# Fitting a nanobody to a bacterial arylesterase

The surface this nanobody covers on Paracoccus arylesterase is a patchwork of helices and loops, carrying leucines, tryptophans, glycines and arginines.

Target sequence: MIGRRSLLAGLTAAALAPRAVLANTGPRIVMLGDSLTEGFGLPASQGMVPVLQGWLAARATPAQIVNHGLSGDTTWGGRVRIRWALRRPADAVIVELGGNDMLLGWSPEQAEENLNNILDVATRNNRPVLLVGIHAPGRRQDWRRRWAEIWPRLAQRHGTLLLPDLYAPLAAIPRENRASYMQRDGVHPSAKGVGLLVQHLGPQVQELIRRTRMR

Starting nanobody: EVQLVESGGGLVQPGGSLRLSCAASGFTFSKYFMYWVRQAPGKGLEWVATISQDGSFKYYVDSVKGRFTISRDNAKKSLYLQMNSLRAEDTAVYYCARIGAIPILDDDDFDPSAYRGQGTLVTVSS

The predicted pose of the binder on its target:
């Protein structure tokens, strides 16, 4: 009696602990994005995706985040490739696009139409989705307001989670202190900058993961 | 420093053709999506076409689909726009643009013109 319980407990503990640590038991999340998602200019381990995965694992919410970042991509590019990105089953989707649309001076209304099509595909079969919004820079209040309004409108229409402004924590750093958070190009975040963005993004991805458990 | 130099613009009749070129320097051209954008007289910037790093993805605004073709030559660090069946509404200054990603961190100094060349004028007129 005692020897069988000790063996079962030992085998159960060893099987559960090593397999839980070695196996990625979290949901498979496709992240459709641009250069930030791809990890442009950084060593592989310092990019957004592996840093976010580590952040989630350290907080008992592990996930396999599939990197569908393409540097320079826009909401048009995302619209073209979302079905391909989801060819393998995904438990959830993160959409991080629109920054290059802004850089090109692309209208927020066209970006909204493209994102509407992306989200139609991403939310099929009640799949949980996190929409990652971006604050428009510059002095033009109409331009900034029109960009700011698309994110909550899309999230409400499609029933998604929303992070309204991904870059808020970097924008909050005084300009004279910002250099260490940026790569030499002054455009892409450094490894330190990615760390701040992950702290900002991570809680919303935890909520996304919780939603995959309710399906 | 990033330099983008557009060429190949000119005067052409409706239904005619032009090929635009863009010579790139000061960055690793093959690592970037490249863009054509245009500005008609008195209008804002309009996105025209996009091409991925290796040319495997090409995207166009609806008004030019089937008429315009974007291409690139990474060995020559050059971007092209073949424009066929030109119409009067295609009259604009055409810009080549490079984008890494994110305009957001330089809020007060943000200027989209910093990410494109000087432009080349295309005039479609009978």
């Amino acid at each position: 009696m005692i020897g069988r319980r000790s063996l079962l407990a030992g085998l159960t503990a060893a099987a559960l602990a090593p397999r839980a640590v070695l196996a990625n038991t979290g949901p498979r999340i496709v992240m459709l994005g641009d250069s930030l998602t791809e990890g442009f200019g950084l060593p592989a381990s310092q990019g957004m995706v592996p840093v976010l995965q580590g952040w989630l694992a350290a907080r008992a919410t592990p996930a396999q985040i599939v990197n569908h970042g393409l540097s320079g991509d826009t909401t048009w590019g995302g619209r073209v490739r979302i079905r391909w990105a989801l060819r393998r089953p995904a438990d959830a989707v993160i959409v991080e696009l629109g920054g290059n649309d802004m850089l090109l001076g692309w209208s927020p209304e066209q970006a909204e139409e493209n994102l509407n099509n992306i989200l139609d595909v991403a939310t099929r079969n009640n799949r949980p989705v996190l929409l990652v919004g971006i604050h428009a820079p510059g002095r033009r209040q109409d331009w900034r307001r029109r960009w700011a309004e698309i994110w909550p409108r899309l999230a409400q229409r499609h029933g998604t989670l929303l992070l309204p402004d991904l870059y808020a924590p970097l924008a909050a750093i005084p300009r004279e202190n910002r250099a260490s958070y940026m790569q030499r190009d002054g455009v892409h975040p450094s490894a330190k900058g990615v760390g701040l963005l992950v702290q900002h993004l991570g809680p919303q991805v935890q909520e996304l993961i919780r939603r995959t458990r309710m399906r | 420093e990033v330099q983008l130099v557009e060429s190949g613009g000119g005067l052409v009749q409706p239904g005619g053709s032009l090929r635009l070129s863009c010579a790139a320097s000061g960055f690793t051209f093959s690592k970037y999506f490249m863009y054509w954008v245009r500005q008609a007289p008195g209008k804002g910037l309009e996105w025209v076409a996009t091409i991925s790093q290796d040319g495997s993805f090409k995207y166009y605004v609806d008004s030019v689909k089937g008429r315009f073709t974007i291409s690139r030559d990474n060995a020559k660090k050059s971007l092209y726009l073949q424009m066929n069946s030109l119409r009067a509404e295609d009259t604009a200054v055409y810009y080549c643009a490079r984008i890494g990603a994110i305009p957001i961190l330089d809020d007060d100094d943000f200027d989209p013109s910093a990410y494109r060349g000087q432009g080349t004028l295309v005039t479609v007129s009978s």

Every structure and binding effect here comes from computational prediction, and none is measured. Each step mutates the current lead, meaning the best nanobody so far. Numbering runs sequentially along each chain, without an antibody scheme.

## Step 1: A101T+F110W

Problem: Relative to the starting design, is A101T+F110W a tighter or a looser binder?

Solution: Looser, by prediction. In the binder's CDR3 loop, A101 grazes target L103 and V187, while F110 rests against target L103 and P137. Both replacements add bulk and may crowd this patch, but the variant has no reliable placement to confirm that.

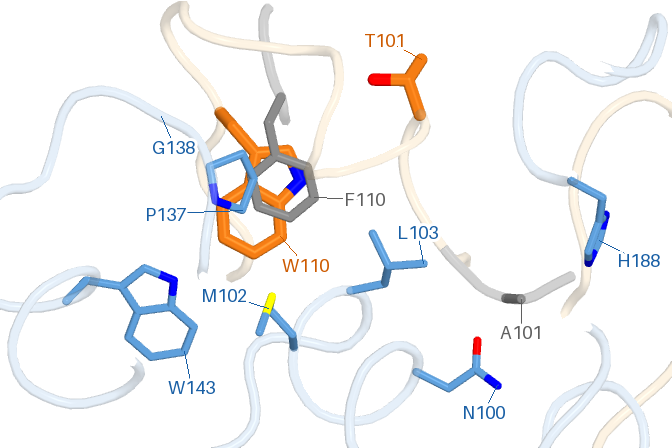
F110W and A101T, with old side chains gray, new ones orange, and target residues including L103 and P137 blue. These views use one predicted model apiece and draw its polar contacts as dashes; the text goes by what most predictions agree on, which may be fewer bonds.

## Step 2: I99W+F110M

Problem: Would you expect I99W+F110M to destabilise the complex?

Solution: Yes, it is predicted to. Binder I99 sits against target N100, L103 and L104, where tryptophan may be too large. Methionine also removes the ring beside target P137. The new contacts are uncertain.

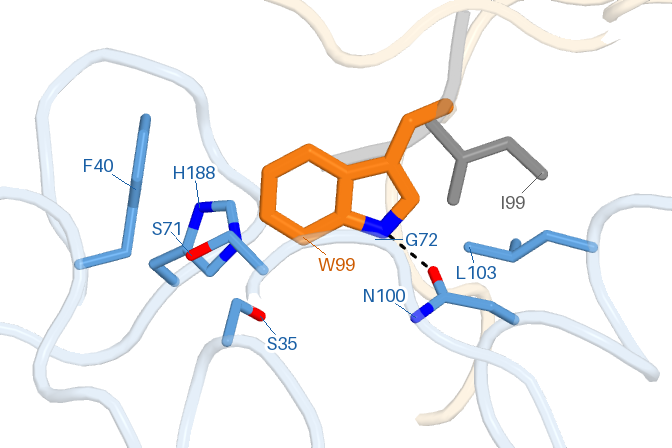
I99W near target G72, N100 and L103.

## Step 3: I99V+D108S+F110Y

Problem: Does I99V+D108S+F110Y show enhanced affinity over the current lead?

Solution: Yes, predicted affinity is enhanced, and all three mutations carry forward. Binder Y110 still touches target L103 and adds a hydrogen bond to the target's M102 backbone, plausibly the benefit of its hydroxyl. The smaller V99 keeps target N100 and L104, while S108, like the aspartate before it, only skims target R139. The gain comes despite binder D107 losing its backbone hydrogen bond with target G138.

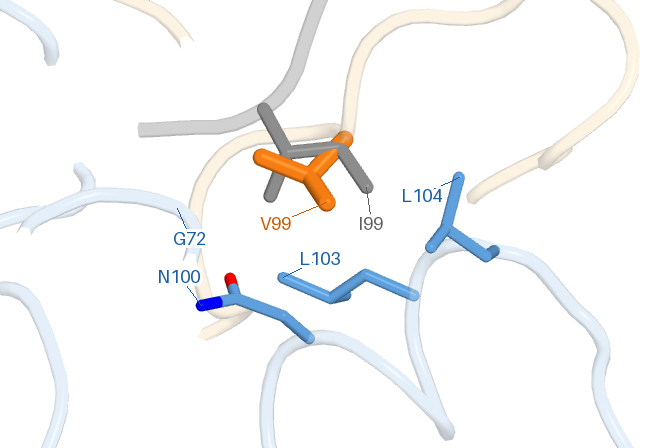
I99V beside target N100, L103 and L104.

## Step 4: G100F+A101P+P103I

Problem: How would G100F+A101P+P103I change the interaction with the target?

Solution: It is expected to weaken it greatly. Binder G100 lightly brushes target N100 and L103, A101 meets target V187, and P103 meets target P137. Replacing a glycine and relocating a proline could reshape CDR3, though no dependable structure emerges to show it.

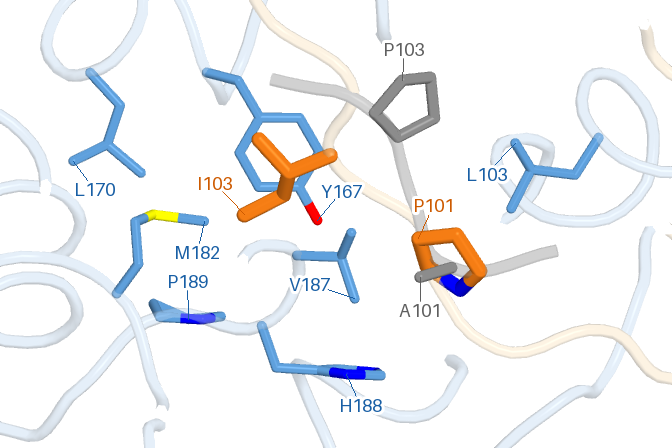
P103I and A101P near target L103, Y167 and V187.

## Step 5: V99I+I104S

Problem: Does V99I+I104S reduce binding?

Solution: Yes, it reduces predicted binding. V99I restores the larger side chain beside target N100 and L104. I104S removes a hydrophobic group lying against target Y167, L170 and M182, and short, polar serine may offer little in exchange. Where the variant sits is unclear.

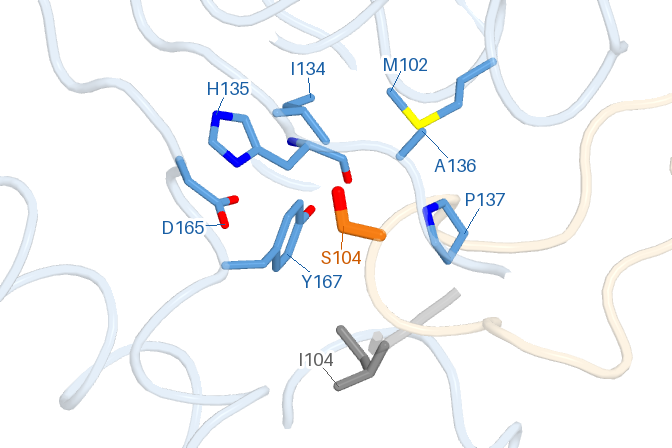
I104S, overlaid on the earlier design's pose, near target P137 and Y167.

## Step 6: Y59V+I102N

Problem: Is Y59V+I102N a tighter or a looser binder than the current lead?

Solution: Much looser, as modelled. Binder Y59 in CDR2 covers target G77 and V80, and binder I102 leans on target Y167. Valine has less reach and asparagine is polar, so both contacts may suffer, although the new arrangement is unresolved.

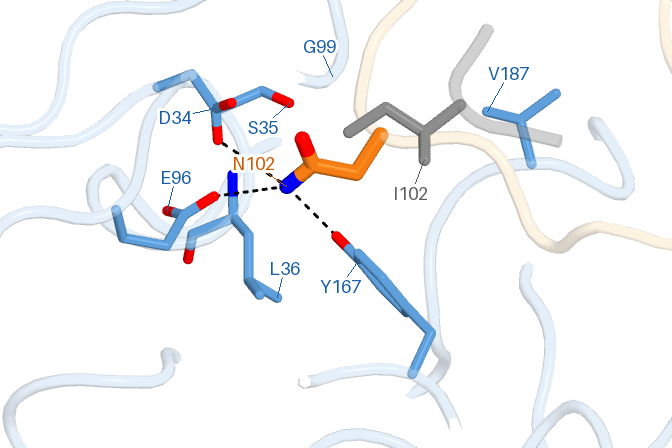
I102N near target G99, Y167 and V187.

## Step 7: F33M+I104D

Problem: Would you expect F33M+I104D to destabilise the complex?

Solution: No, the modelled complex is stabilised, and this becomes the current lead. Binder D104 trades hydrophobic contacts with target Y167, L170 and M182 for salt bridges to target R175 and R178. Unlike serine, aspartate complements their positive charge, which may explain the gain. In CDR1, M33 keeps the phenylalanine's contacts with target L70, G72 and D73 but drops S71.

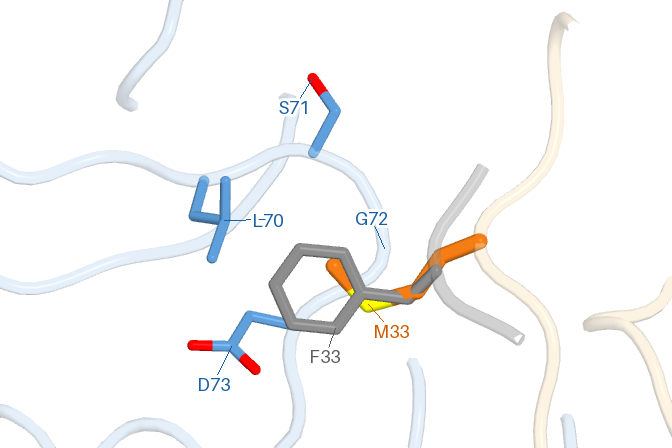
F33M beside target L70, S71, G72 and D73.

## Step 8: D106E+S108D+Y110K

Problem: Does D106E+S108D+Y110K enhance affinity over the current lead?

Solution: No, computed affinity is sharply diminished. Binder D106 forms salt bridges with target R175 and R178, whereas the longer E106 merely touches R175. Binder D108 makes less contact with target R139 than serine does. K110 loses the tyrosine's packing and hydrogen bond at target L103, and binder P112 leaves target L104. New contacts from binder V99 and I102 apparently cannot compensate.

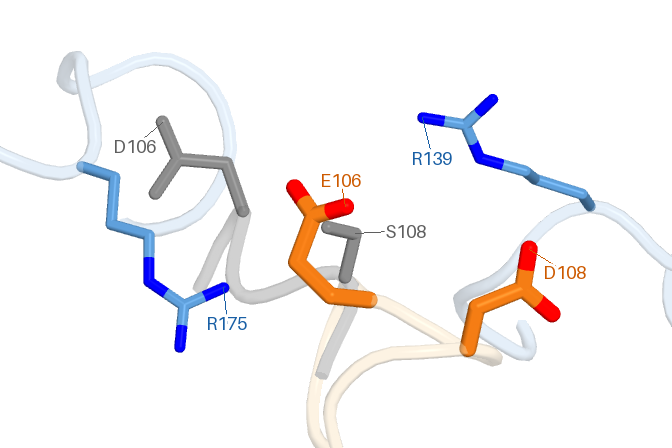
D106E and S108D near target R139 and R175, with the old binder overlaid on the new pose.

## Step 9: M33A+L105Q+S108W

Problem: How would M33A+L105Q+S108W change the interaction?

Solution: The prediction is a much weaker interaction, with no trustworthy binding geometry. Alanine probably gives up contact with target L70, glutamine puts a polar group beside target L170 and A171, and tryptophan adds bulk by target R139. Any of these could contribute.

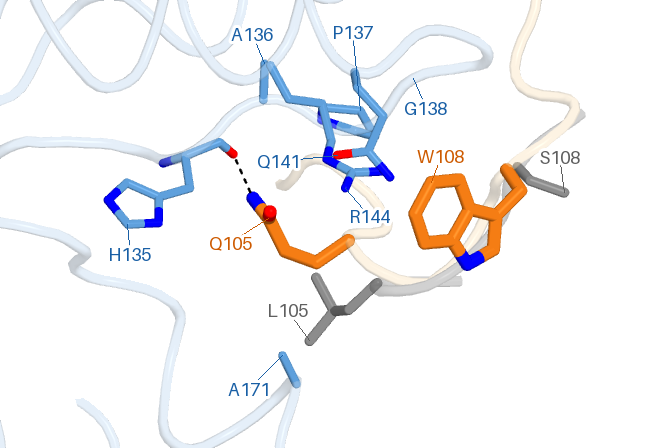
L105Q and S108W near target P137, G138 and A171.

## Step 10: F57Y+D106Q

Problem: Does F57Y+D106Q reduce binding?

Solution: No, predicted binding holds about level, and the current lead stays. Binder Y57 loses the phenylalanine's contact with target L70. Q106 swaps salt bridges to target R175 and R178 for hydrogen bonds to target R178 and the A171 backbone, suggesting that a neutral polar group can serve here.

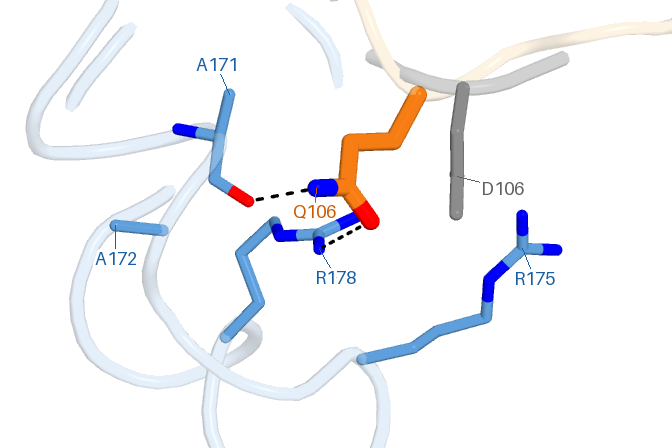
D106Q beside target A171, R175 and R178.

## Step 11: M33L+Y35H+P112I

Problem: Relative to the current lead, does M33L+Y35H+P112I bind more tightly or more loosely?

Solution: Far more loosely, by prediction. Binder L33 gains a backbone hydrogen bond with target S71, and I112 touches target L103 and L104 instead of L104 and G105. H35 keeps the hydrogen bond to target G72 but loses T74 and W106. Elsewhere, binder Y59 leaves target R81, D104 loses its salt bridge to target R175, and Y110 its hydrogen bond to target L103. These scattered losses seem to outweigh the gains.

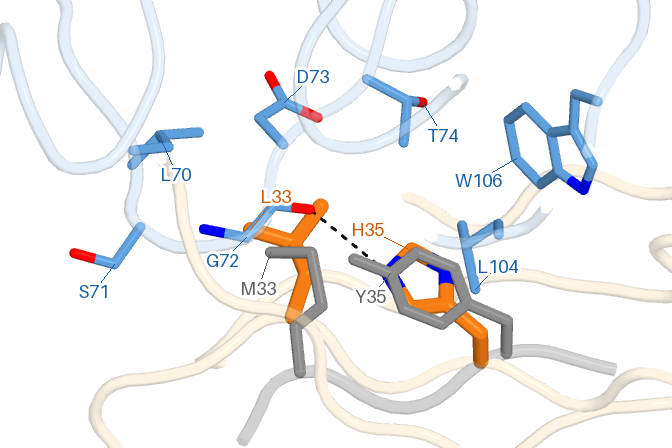
M33L and Y35H near target S71, G72, T74 and W106.

## Step 12: V99Y+G100E

Problem: Would you expect V99Y+G100E to destabilise the complex?

Solution: Yes, severely, in the prediction. Binder V99 nestles against target N100 and L104, and G100 just reaches target L103. A large ring and a charged side chain may not fit there, but the variant cannot be placed with confidence.

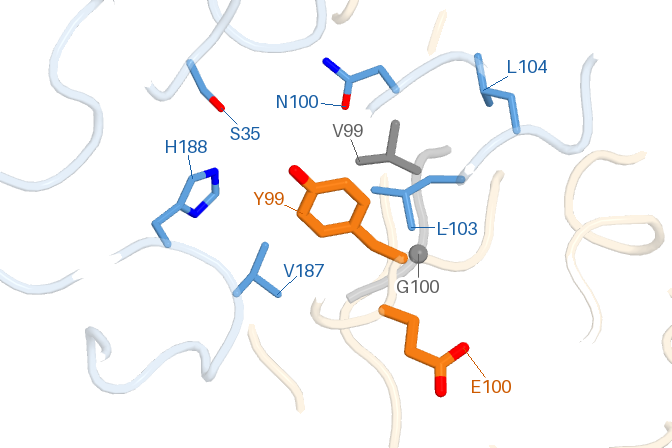
V99Y and G100E near target N100, L103 and L104.

## Step 13: A97Y+L105I

Problem: Does A97Y+L105I show enhanced affinity over the current lead?

Solution: No, expected affinity is greatly diminished. Binder A97 has only glancing contact with target L104, yet that need not mean room for tyrosine. L105I changes the branching beside target L170 and A171. With the new contacts undetermined, this step alone cannot separate their effects.

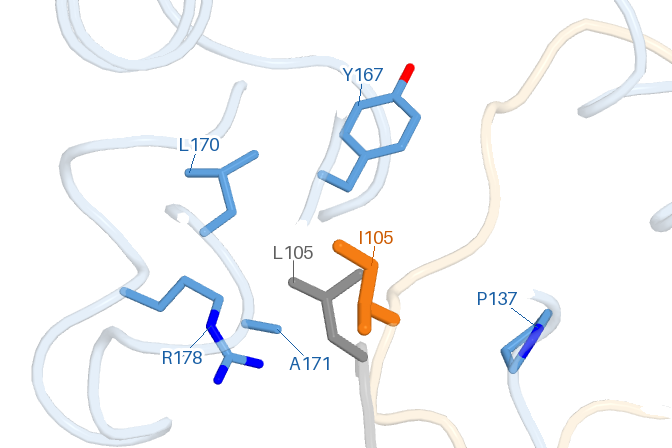
L105I near target L170, A171 and R178.

## Step 14: V99L+L105V+S108R

Problem: How would V99L+L105V+S108R change the interaction?

Solution: It is predicted to weaken it markedly, leaving no clear bound structure. Leucine may crowd target N100 and L104, valine offers less surface to target L170 and A171, and arginine could repel target R139.

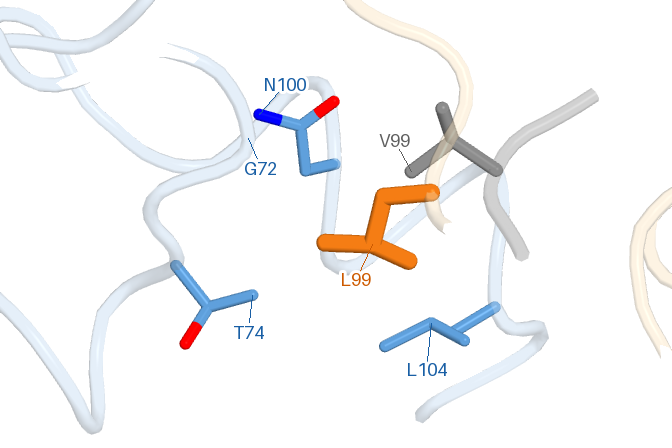
V99L beside target G72, N100 and L104.

## Step 15: F57I+P103E+L105I

Problem: Does F57I+P103E+L105I reduce binding?

Solution: No, predicted binding increases greatly, and all three mutations are kept. Binder I57 retains target L70, and nearby binder Y59 gains a hydrogen bond to target R81. E103 gives up target P137 without finding a stable partner, I105 keeps target A171 but not L170, and binder M33 loses target D73. These contacts do not fully explain so large a gain. Since L105I is tolerated here, A97Y becomes the likelier culprit in step 13.

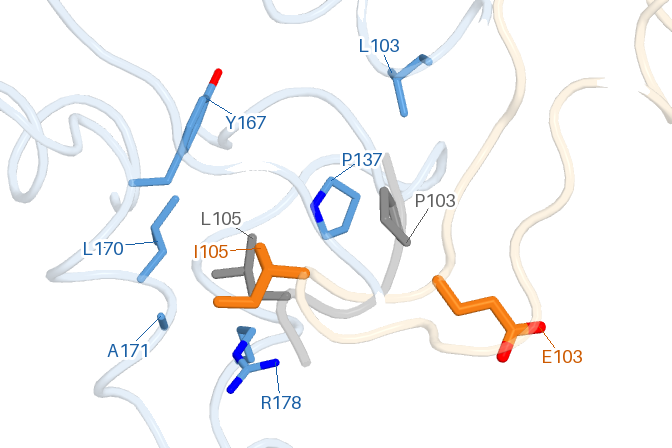
L105I and P103E near target P137, L170 and A171.

## What this target wants

The best design comes from step 15 and carries F33M+F57I+I99V+P103E+I104D+L105I+D108S+F110Y. Its interface is confidently modelled, and its predicted binding is far better than the start's.

Final nanobody: EVQLVESGGGLVQPGGSLRLSCAASGFTFSKYMMYWVRQAPGKGLEWVATISQDGSIKYYVDSVKGRFTISRDNAKKSLYLQMNSLRAEDTAVYYCARVGAIEDIDDSDYDPSAYRGQGTLVTVSS

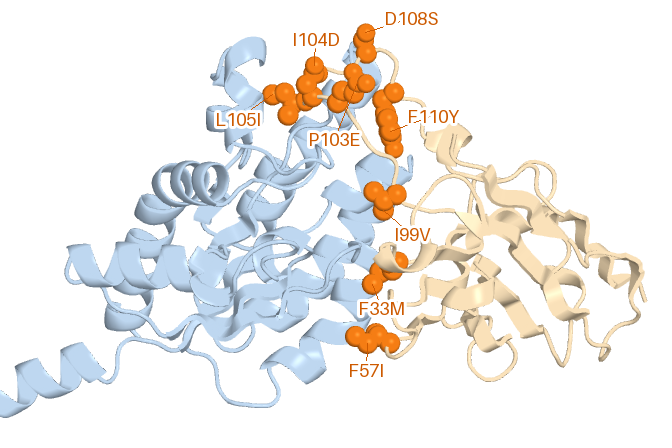
The final complex, with the target pale blue, the binder pale orange and side chains that differ from the start as orange spheres.

Because mutations arrive in groups, preferences at single positions are inferences. Around target N100, L103 and L104, the predictions favor a compact valine at binder position 99, small neighbours at 97, 100 and 101, and a tyrosine at 110 that both packs and hydrogen bonds to the backbone. Facing target R175, they favor aspartate at binder 104 and aspartate or possibly glutamine at 106, with hydrophobic I105 against target A171.

They also favor keeping the binder's aromatic contacts: Y35 at target G72 and W106, W47 at target W76 and W106, and Y59 at target V80 and R81. Hydrophobic binder M33 and I57 cover target L70. The changes to avoid, by these predictions, are added bulk at the start of CDR3, smaller replacements for binder Y35 and Y59, and loss of the ring at 110.